The target is a calcineurin-like phosphoesterase domain-containing protein from Dothideomycetes incertae sedis.

Target sequence, possibly a single domain: MCLLGDIGLAKDEGLFIFLEKLLAGTPNLKIFYVMGNHEPYQISIQDTQSGFSAFEKSMTHQYDHRFILLDRKRFDSNETITVLGCTLWTSIMPSEILTVSSRLTDWNEIRGIKGWSVDDHLNAHKEDLTWLNQEVQKTNQTEPDRQIAILTYHSLATDPTANNSAHTGNDVKLGFVTDLSSQSCWTNPQVKLWAFGHNHYSCSYRDEANGKLVVSN

Starting nanobody, numbered sequentially along the chain: QVQLQESGGGLVQAGGSLRLSCAKSGRTFSNIVWGWFRQAPGKEREFVAAIYGKEGITNYADSVKGRFTILRDKGMNTAYLQMNSLEPEDTAVYYCAALPSDKGDPRYELFWGQGTQVTVSS

This is the structural model for those sequences.
């Protein structure tokens, strides 16, 4: 079972009680959990990471490692399949920062993530993407026969519902914002599946150019 | 508290140029996302240009690319919009927007200016 963010708030003990009940009530169930942008709401990123890490350690002993937190983490399901997971966050253009009201909530001190700035968001995306690319490159160089599944909360840098004609313009984009189409985590043929959490729609399709399965839940 | 004031609007002939300024008063911030928006009569407010980050990452609406340039000062107190090759379709009220993004005091609130009129005559 893949829980790809926005399941509940990390400040709410009810979330962890629910997760434990799933493990206790379903023998042999393995849960892969990716934190979304709502899990840290009304607390800090650091407190959220600590809470989930403590829960994972507690569940590893009692439930035979059946709860797996994917916060820049590699998990080898078997000799042939590697799972990589992180929140990913978003590559955000300046216009999106100013116009997307749901992103403004994340930066709200009361309702959103405590102590979380626009710069922290953009840096979190950069760090997650860098880690993801590095792990895929290492696997390609040292373990070329492995198949990779990527689990994230946020989708690819280009919104799957976005009109692709707007991205063929003549303008040069500089610096911080990168197109995922050139990233090794997308282009590497060992990456067979990319699943992401998204509250707005469900999709399942195979990319014709590279054959990868893309799944949203 | 934080207030934005636009200036530099006015009447200009088609093909002309204007430079808009947006002055921020109040608290100093180490980083701001600056934007320019415009609203023509009977139309919704639309995005024009934005700039953020230490490297000065920019993006523009397609209708203004190559003609308009967004700039800012190092002190994060003033943003500019250099508008060249103006067309009658650029006639609108132009608004400055700012989102401060300082770490440690994250009262992240989007601030708007009062607007400045730009009129381009044919």
């Amino acid at each position: 079972m893949c829980l790809l963010g926005d399941i509940g708030l990390a400040k709410d003990e009810g979330l962890f009680i629910f997760l434990e009940k799933l493990l206790a009530g379903t023998p042999n169930l393995k849960i892969f959990y990716v934190m979304g942008n709502h899990e840290p709401y009304q607390i800090s990123i650091q407190d959220t990471q600590s809470g989930f890490s403590a829960f994972e350690k507690s569940m590893t002993h009692q439930y035979d490692h059946r709860f797996i937190l994917l916060d820049r983490k590699r998990f080898d399901s078997n000799e042939t399949i590697t799972v990589l997971g992180c929140t990913l966050w978003t590559s955000i253009m300046p216009s999106e920062i100013l116009t997307v009201s749901s992103r403004l909530t994340d930066w709200n001190e009361i309702r959103g993530i405590k102590g979380w700035s626009v710069d922290d968001h953009l840096n979190a995306h950069k760090e997650d993407l860098t880690w993801l690319n590095q792990e895929v490159q290492k696997t390609n160089q040292t373990e070329p026969d492995r198949q990779i599944a990527i689990l994230t909360y946020h989708s690819l840098a280009t919104d799957p519902t976005a009109n692709n004609s707007a991205h063929t313009g003549n303008d040069v984009k500089l610096g911080f914002v990168t197109d995922l189409s050139s990233q090794s985590c997308w282009t590497n043929p060992q990456v067979k599946l990319w699943a992401f959490g998204h509250n707005h729609y469900s999709c399942s399709y195979r990319d014709e150019a590279n054959g990868k399965l893309v799944v949203s839940n | 508290q934080v207030q934005l004031q636009e200036s530099g609007g006015g009447l200009v002939q088609a093909g002309g140029s204007l430079r808009l300024s947006c002055a921020k008063s109040g608290r100093t911030f180490s980083n701001i996302v600056w934007g320019w928006f415009r609203q023509a009569p009977g139309k919704e407010r639309e995005f024009v240009a934005a700039i953020y980050g230490k490297e000065g990452i920019t993006n523009y609406a397609d209708s203004v690319k190559g003609r308009f340039t967004i700039l800012r000062d190092k002190g994060m107190n003033t943003a500019y919009l250099q508008m060249n090759s103006l067309e009658p379709e650029d006639t609108a009220v132009y608004y400055c927007a700012a989102l401060p993004s300082d770490k440690g005091d994250p009262r992240y609130e989007l601030f708007w200016g009062q607007g400045t009129q730009v009129t381009v005559s044919s």

Everything said here about binding, from structures to outcomes, is computed rather than measured.

The first step is Lys103Arg in the nanobody's CDR3 loop, and it ranks lower than the starting design, which stays as the reference, meaning the best design so far. Lys103 lies against the target's Asp120 and forms a salt bridge with it. Arginine keeps the positive charge, but the variant cannot be placed reliably on the target, so there are no new contacts to explain the drop.

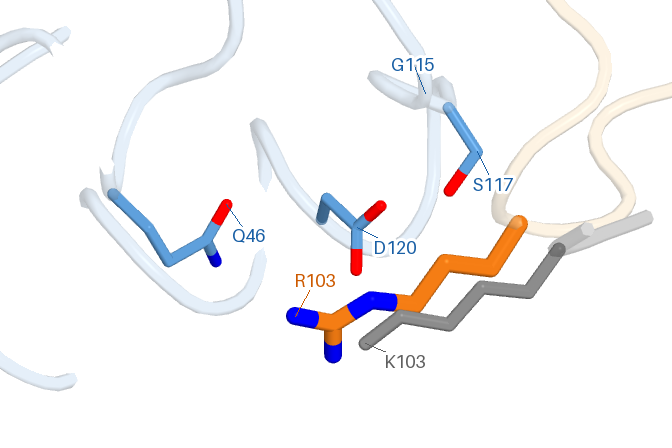
Lys103Arg laid onto the reference pose, with the old side chain in gray, the new one in orange and target residues including Gly115, Ser117 and Asp120 in blue. Each close-up shows one of several predicted models, with close polar atoms joined by dashes; the text counts only contacts that most of the models share.

Next, Tyr52Leu in CDR2 and Pro106Tyr in CDR3 together leave the ranking about level, and neither is kept. Leu52 still meets the target's Pro94 but trades Leu122 for Val118, while Tyr106 only grazes the target's Glu109, where proline had rested. The target's Asp119 gains a salt bridge with the binder's Lys54 but also a like-charged neighbour in Glu55, so gains and losses may cancel.

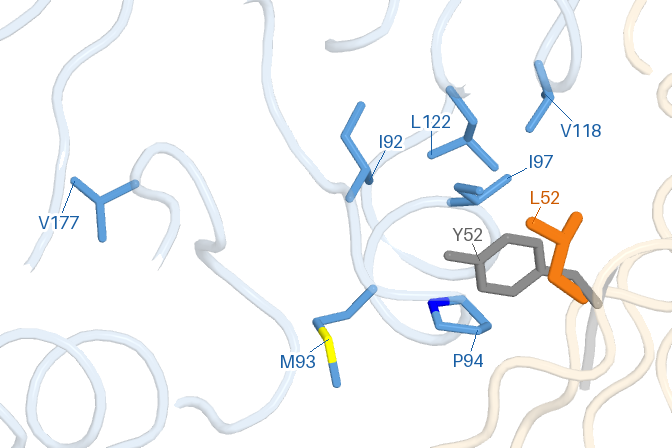
Tyr52Leu among target residues including Pro94, Val118 and Leu122.

With Tyr52Trp and the CDR3 mutation Leu99Ile, the modelled interaction gets weaker. In the reference, Tyr52 sits against the target's Pro94 and Leu122, and Leu99 against its Leu104. Both replacements are hydrophobic, but one is larger and the other branches closer to the backbone. Either could spoil the fit, and with no dependable model of the complex, neither can be singled out.

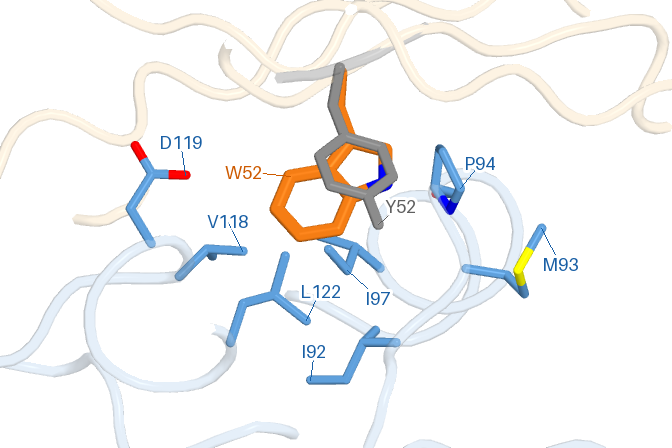
Tyr52Trp with target residues including Pro94, Ile97 and Leu122.

Leu99Glu, tried alone, ranks lower. It puts a negative charge where leucine made a nonpolar contact with the target's Leu104. Burying a carboxylate in such surroundings is usually costly, which is a plausible reason here, although the variant's position on the target is uncertain.

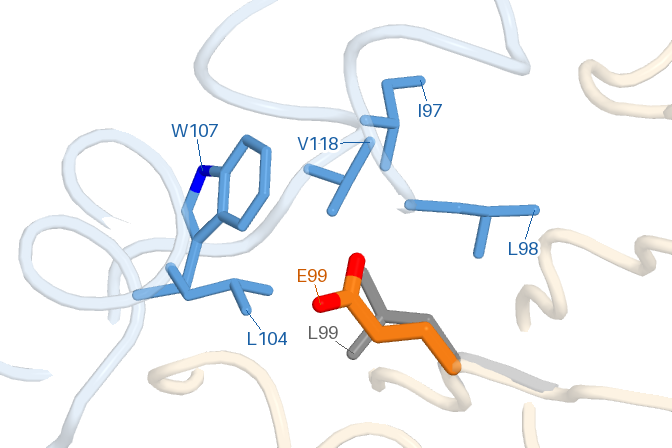
Leu99Glu laid onto the reference pose, near the target's Leu98, Leu104 and Trp107.

In CDR2, Asn59Ile weakens the modelled interaction. Asn59 touches the target's Met93 and hydrogen bonds to both the backbone and the side chain of its Ser95. An isoleucine side chain can make neither bond, which may be why no well-defined binding arrangement emerges.

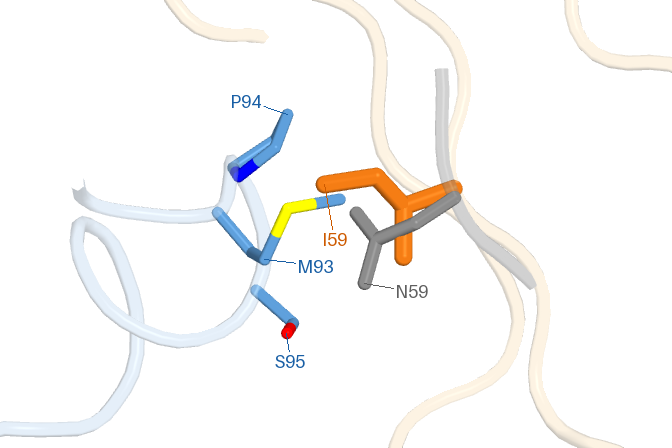
Asn59Ile laid onto the reference pose, beside the target's Met93, Pro94 and Ser95.

Gly53Tyr, in the same loop, ranks higher and becomes the reference. Neither glycine nor tyrosine holds a consistent contact with the target here, so the benefit looks indirect, perhaps through the shape of the loop. Nearby, the binder's Ala50 picks up the target's Ser95 and Tyr52 picks up Met93, while Val33 lets go of Ile97 and Ile57 of Pro94. The binder's Glu55 also nears the like-charged Asp119, and this mixed picture does not clearly explain the gain.

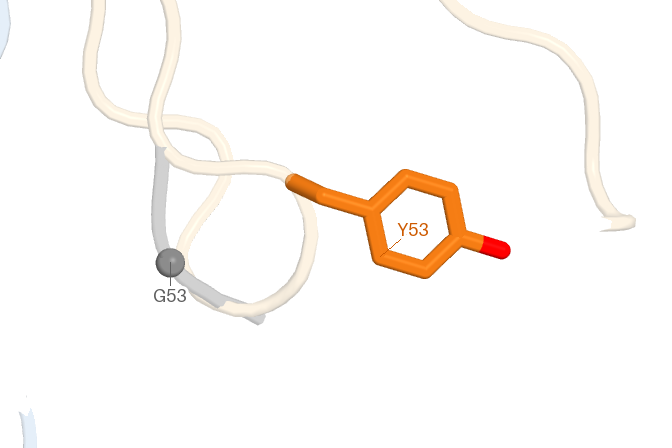
Gly53Tyr, with the old binder laid onto the new pose and no target residue close enough to draw.

Combining Gly35Leu in CDR1 with Tyr52Phe makes the modelled interaction far weaker, and the binder's placement becomes unreliable. By now Tyr52 hydrogen bonds to the backbone of the target's Ile92 and covers a patch that includes Met93, Pro94, Ile97, Val118 and Leu122. Phenylalanine lacks the hydroxyl for that bond, and leucine may crowd the spot where Gly35 just brushes the target's Leu98. The two effects cannot be separated.

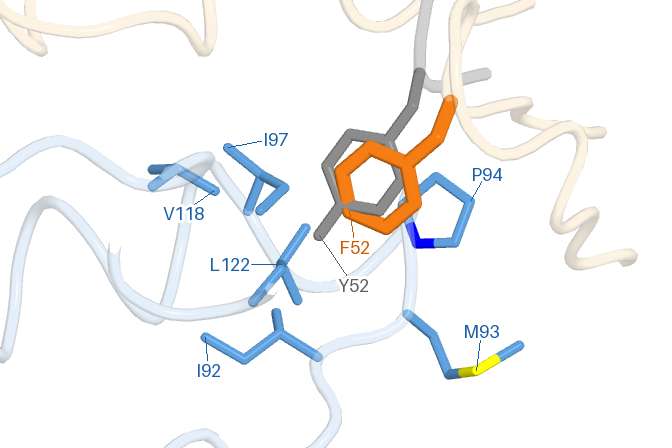
Tyr52Phe with target residues including Ile92, Pro94 and Leu122.

Lys103Arg returns, now alongside Tyr53, and it ranks far higher and is carried forward. In this background Lys103 has no stable contact, so there is no salt bridge to lose. Arg103 itself only skims the target's Trp116 and Ser117, but the binder's Ser101 settles against Val118 and hydrogen bonds to Asp119, including backbone to backbone. A better-seated CDR3 is a likely explanation. The same mutation can evidently have opposite effects in designs that differ by a single residue.

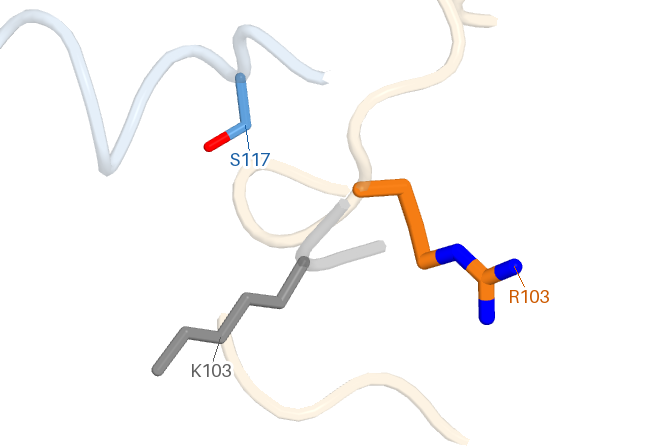
Lys103Arg beside the target's Ser117.

Asp105Leu, in CDR3, ranks lower than this new reference. Both side chains make only glancing contact with the target's Trp107, and leucine also brushes Glu109. The binder's Arg103 gains a contact with the target's Gly115 and a salt bridge with Asp120, but Ser101 loses its backbone bond to Asp119. In this pose, that bond may be worth more than the added charge pair.

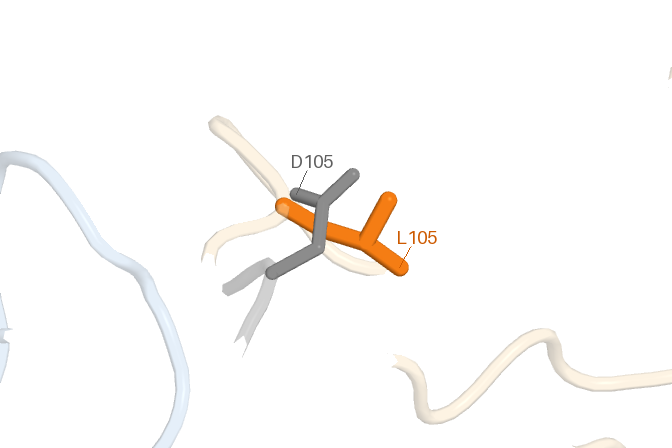
Asp105Leu, with no target residue near enough to be shown.

Asn59Asp makes essentially no difference to the ranking, so asparagine stays. Aspartate still lies against the target's Met93 and Pro94 and keeps a hydrogen bond to Ser95, though the bond to that residue's backbone goes. Set beside the isoleucine result, this suggests that the position needs a small polar group able to partner the serine.

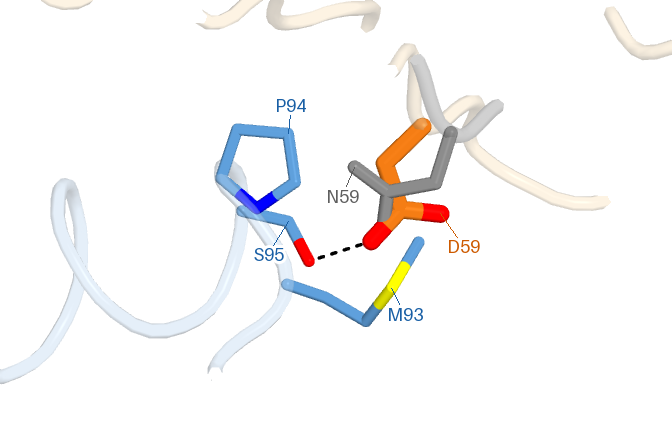
Asn59Asp next to the target's Met93, Pro94 and Ser95.

The modelled interaction gets far weaker with Ser101Asn. Asparagine still touches the target's Val118 and bonds to Asp119, and it even adds a hydrogen bond to the Val118 backbone. What disappears is the backbone-to-backbone bond with Asp119. The longer side chain may hold apart two main chains that serine allows to meet.

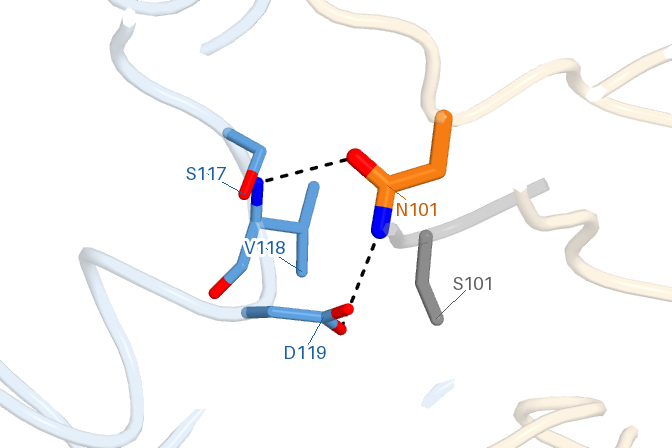
Ser101Asn alongside the target's Ser117, Val118 and Asp119.

Further along CDR3, Tyr108Gly ranks far lower. The tyrosine ring rests on the target's Trp107, whereas glycine makes no lasting contact, and the binder's Arg107 takes up a place against that tryptophan. The effects spread: the binder's Ser101 loses its contact with Val118 and its backbone bond to Asp119, and Asn31 no longer nestles against Asp119. A flexible glycine may loosen the whole loop.

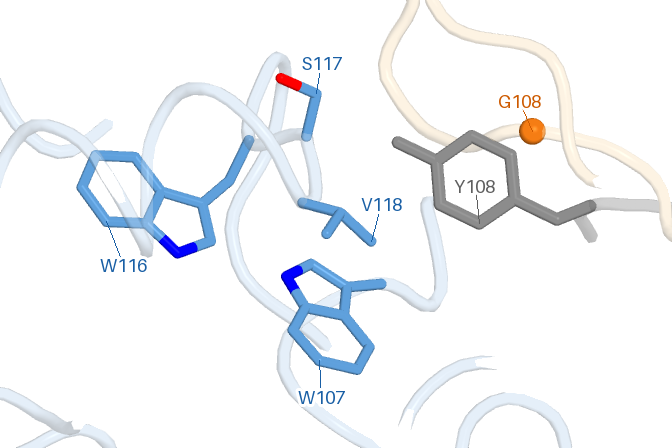
Tyr108Gly with the target's Trp107, Trp116, Ser117 and Val118.

Asn31Ala in CDR1 gives a weaker modelled interaction. Asn31 touches and hydrogen bonds to the target's Asp119, and alanine does neither. The pose shifts, and the binder's Ser101 again loses Val118 and its backbone bond to Asp119. New nonpolar contacts, from the binder's Ile32 to Val118 and Val33 to Ile97, apparently do not make up for this.

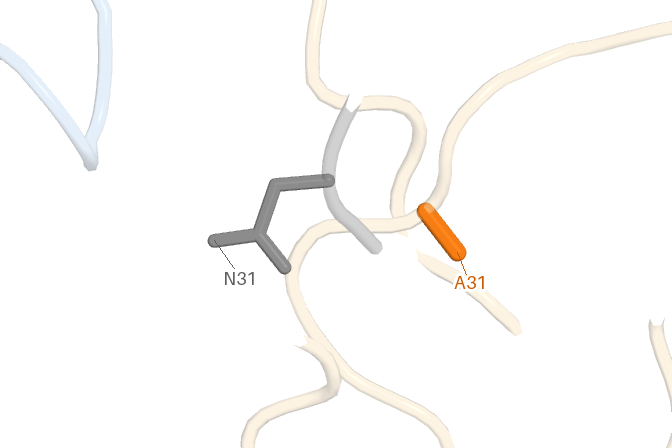
Asn31Ala, with the old binder laid onto the new pose and no target residue within drawing range.

Ala50Gly in CDR2, paired with Tyr108Ser, ranks about the same as the reference and is not adopted. Gly50 hardly reaches the target's Pro94, and Ser108 gives up Trp107. In possible compensation, the binder's Val33 and Pro106 meet the target's Ile97, and Leu99 meets Leu98. The ring at 108 is therefore dispensable in at least this setting, and its loss alone may not explain the glycine result.

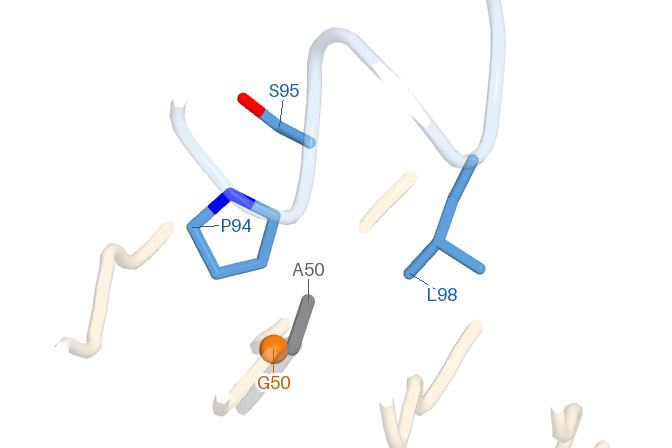
Ala50Gly near the target's Pro94, Ser95 and Leu98.

Tyr52Ala together with Asp105Leu makes the modelled interaction stronger, and both join the reference. Ala52 keeps only the target's Pro94, the pose shifts, and the binder's Tyr53 takes over the hydrogen bond to the Ile92 backbone and the contact with Ile97. Leu105 now bonds backbone to backbone with the target's Glu109. The binder's Asn31 loses Asp119, but Glu55 also escapes that like charge. Since Asp105Leu alone ranked lower, the gain seems to need Tyr52Ala, alone or in combination, perhaps because it makes room for Tyr53.

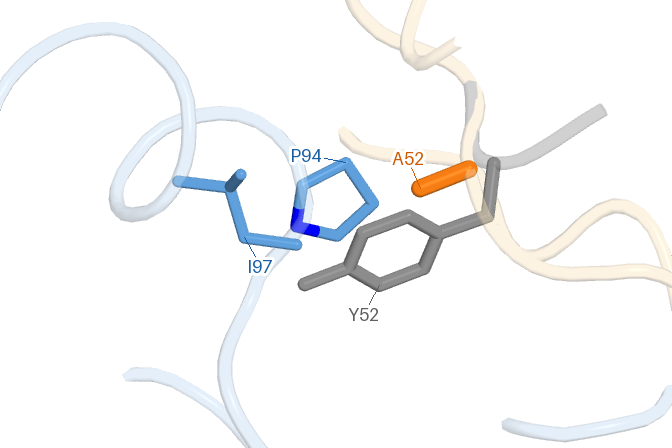
Tyr52Ala, with the old binder laid onto the new pose, beside the target's Pro94 and Ile97.

The best design overall carries Tyr52Ala, Gly53Tyr, Lys103Arg and Asp105Leu. It ranks far higher than the start, and its interface is predicted with confidence.

Its sequence is: QVQLQESGGGLVQAGGSLRLSCAKSGRTFSNIVWGWFRQAPGKEREFVAAIAYKEGITNYADSVKGRFTILRDKGMNTAYLQMNSLEPEDTAVYYCAALPSDRGLPRYELFWGQGTQVTVSS

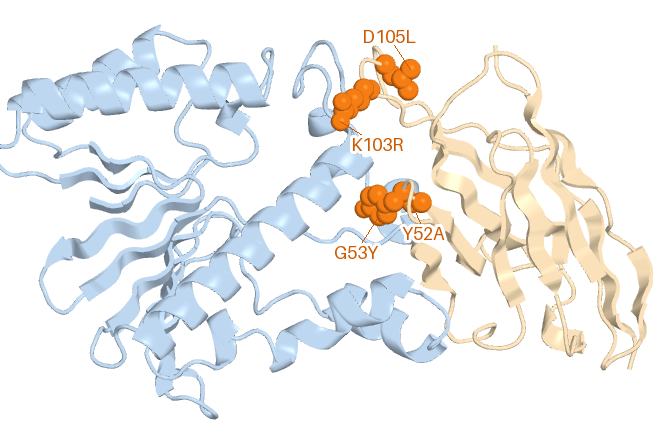
The whole final complex, with the target in pale blue, the binder in pale orange and the side chains that differ from the start as orange spheres.

What the predictions favor against this target is nonpolar cover for its helical surface around Pro94, Ile97 and Leu98, supplied by the binder's Val33, Ala50, Ala52 and Ile57, with framework Phe37 and Phe47 alongside. They also favor a CDR2 tyrosine that bonds to the backbone of the target's Ile92 while lying against Ile97 and Leu122, best seen with Tyr53 next to a small residue at 52. Binder position 59 suits asparagine or aspartate as a partner for the target's Ser95.

In CDR3, the preferred residues are a small serine at 101 against the target's Val118 and, once Tyr53 is present, arginine at 103, which ends up paired with Asp120. The binder's Tyr108 covers the target's Leu104 and Trp107, while Leu105 and Pro106 make backbone hydrogen bonds with Glu109 and Asn108. From CDR2, Lys54 bonds to the target's Asp119 and Glu55 pairs with its Lys126.

The predictions argue against glutamate at binder position 99, isoleucine at 59, asparagine at 101, glycine at 108, and alanine at 31 while Asn31 is bonded to the target. Tryptophan or phenylalanine at 52, isoleucine at 99 and leucine at 35 are suspect, though only tested in pairs. Arg103 and Leu105 each rank lower in one setting yet belong to the best design, so a rejected mutation can deserve another try once the rest of the binder changes.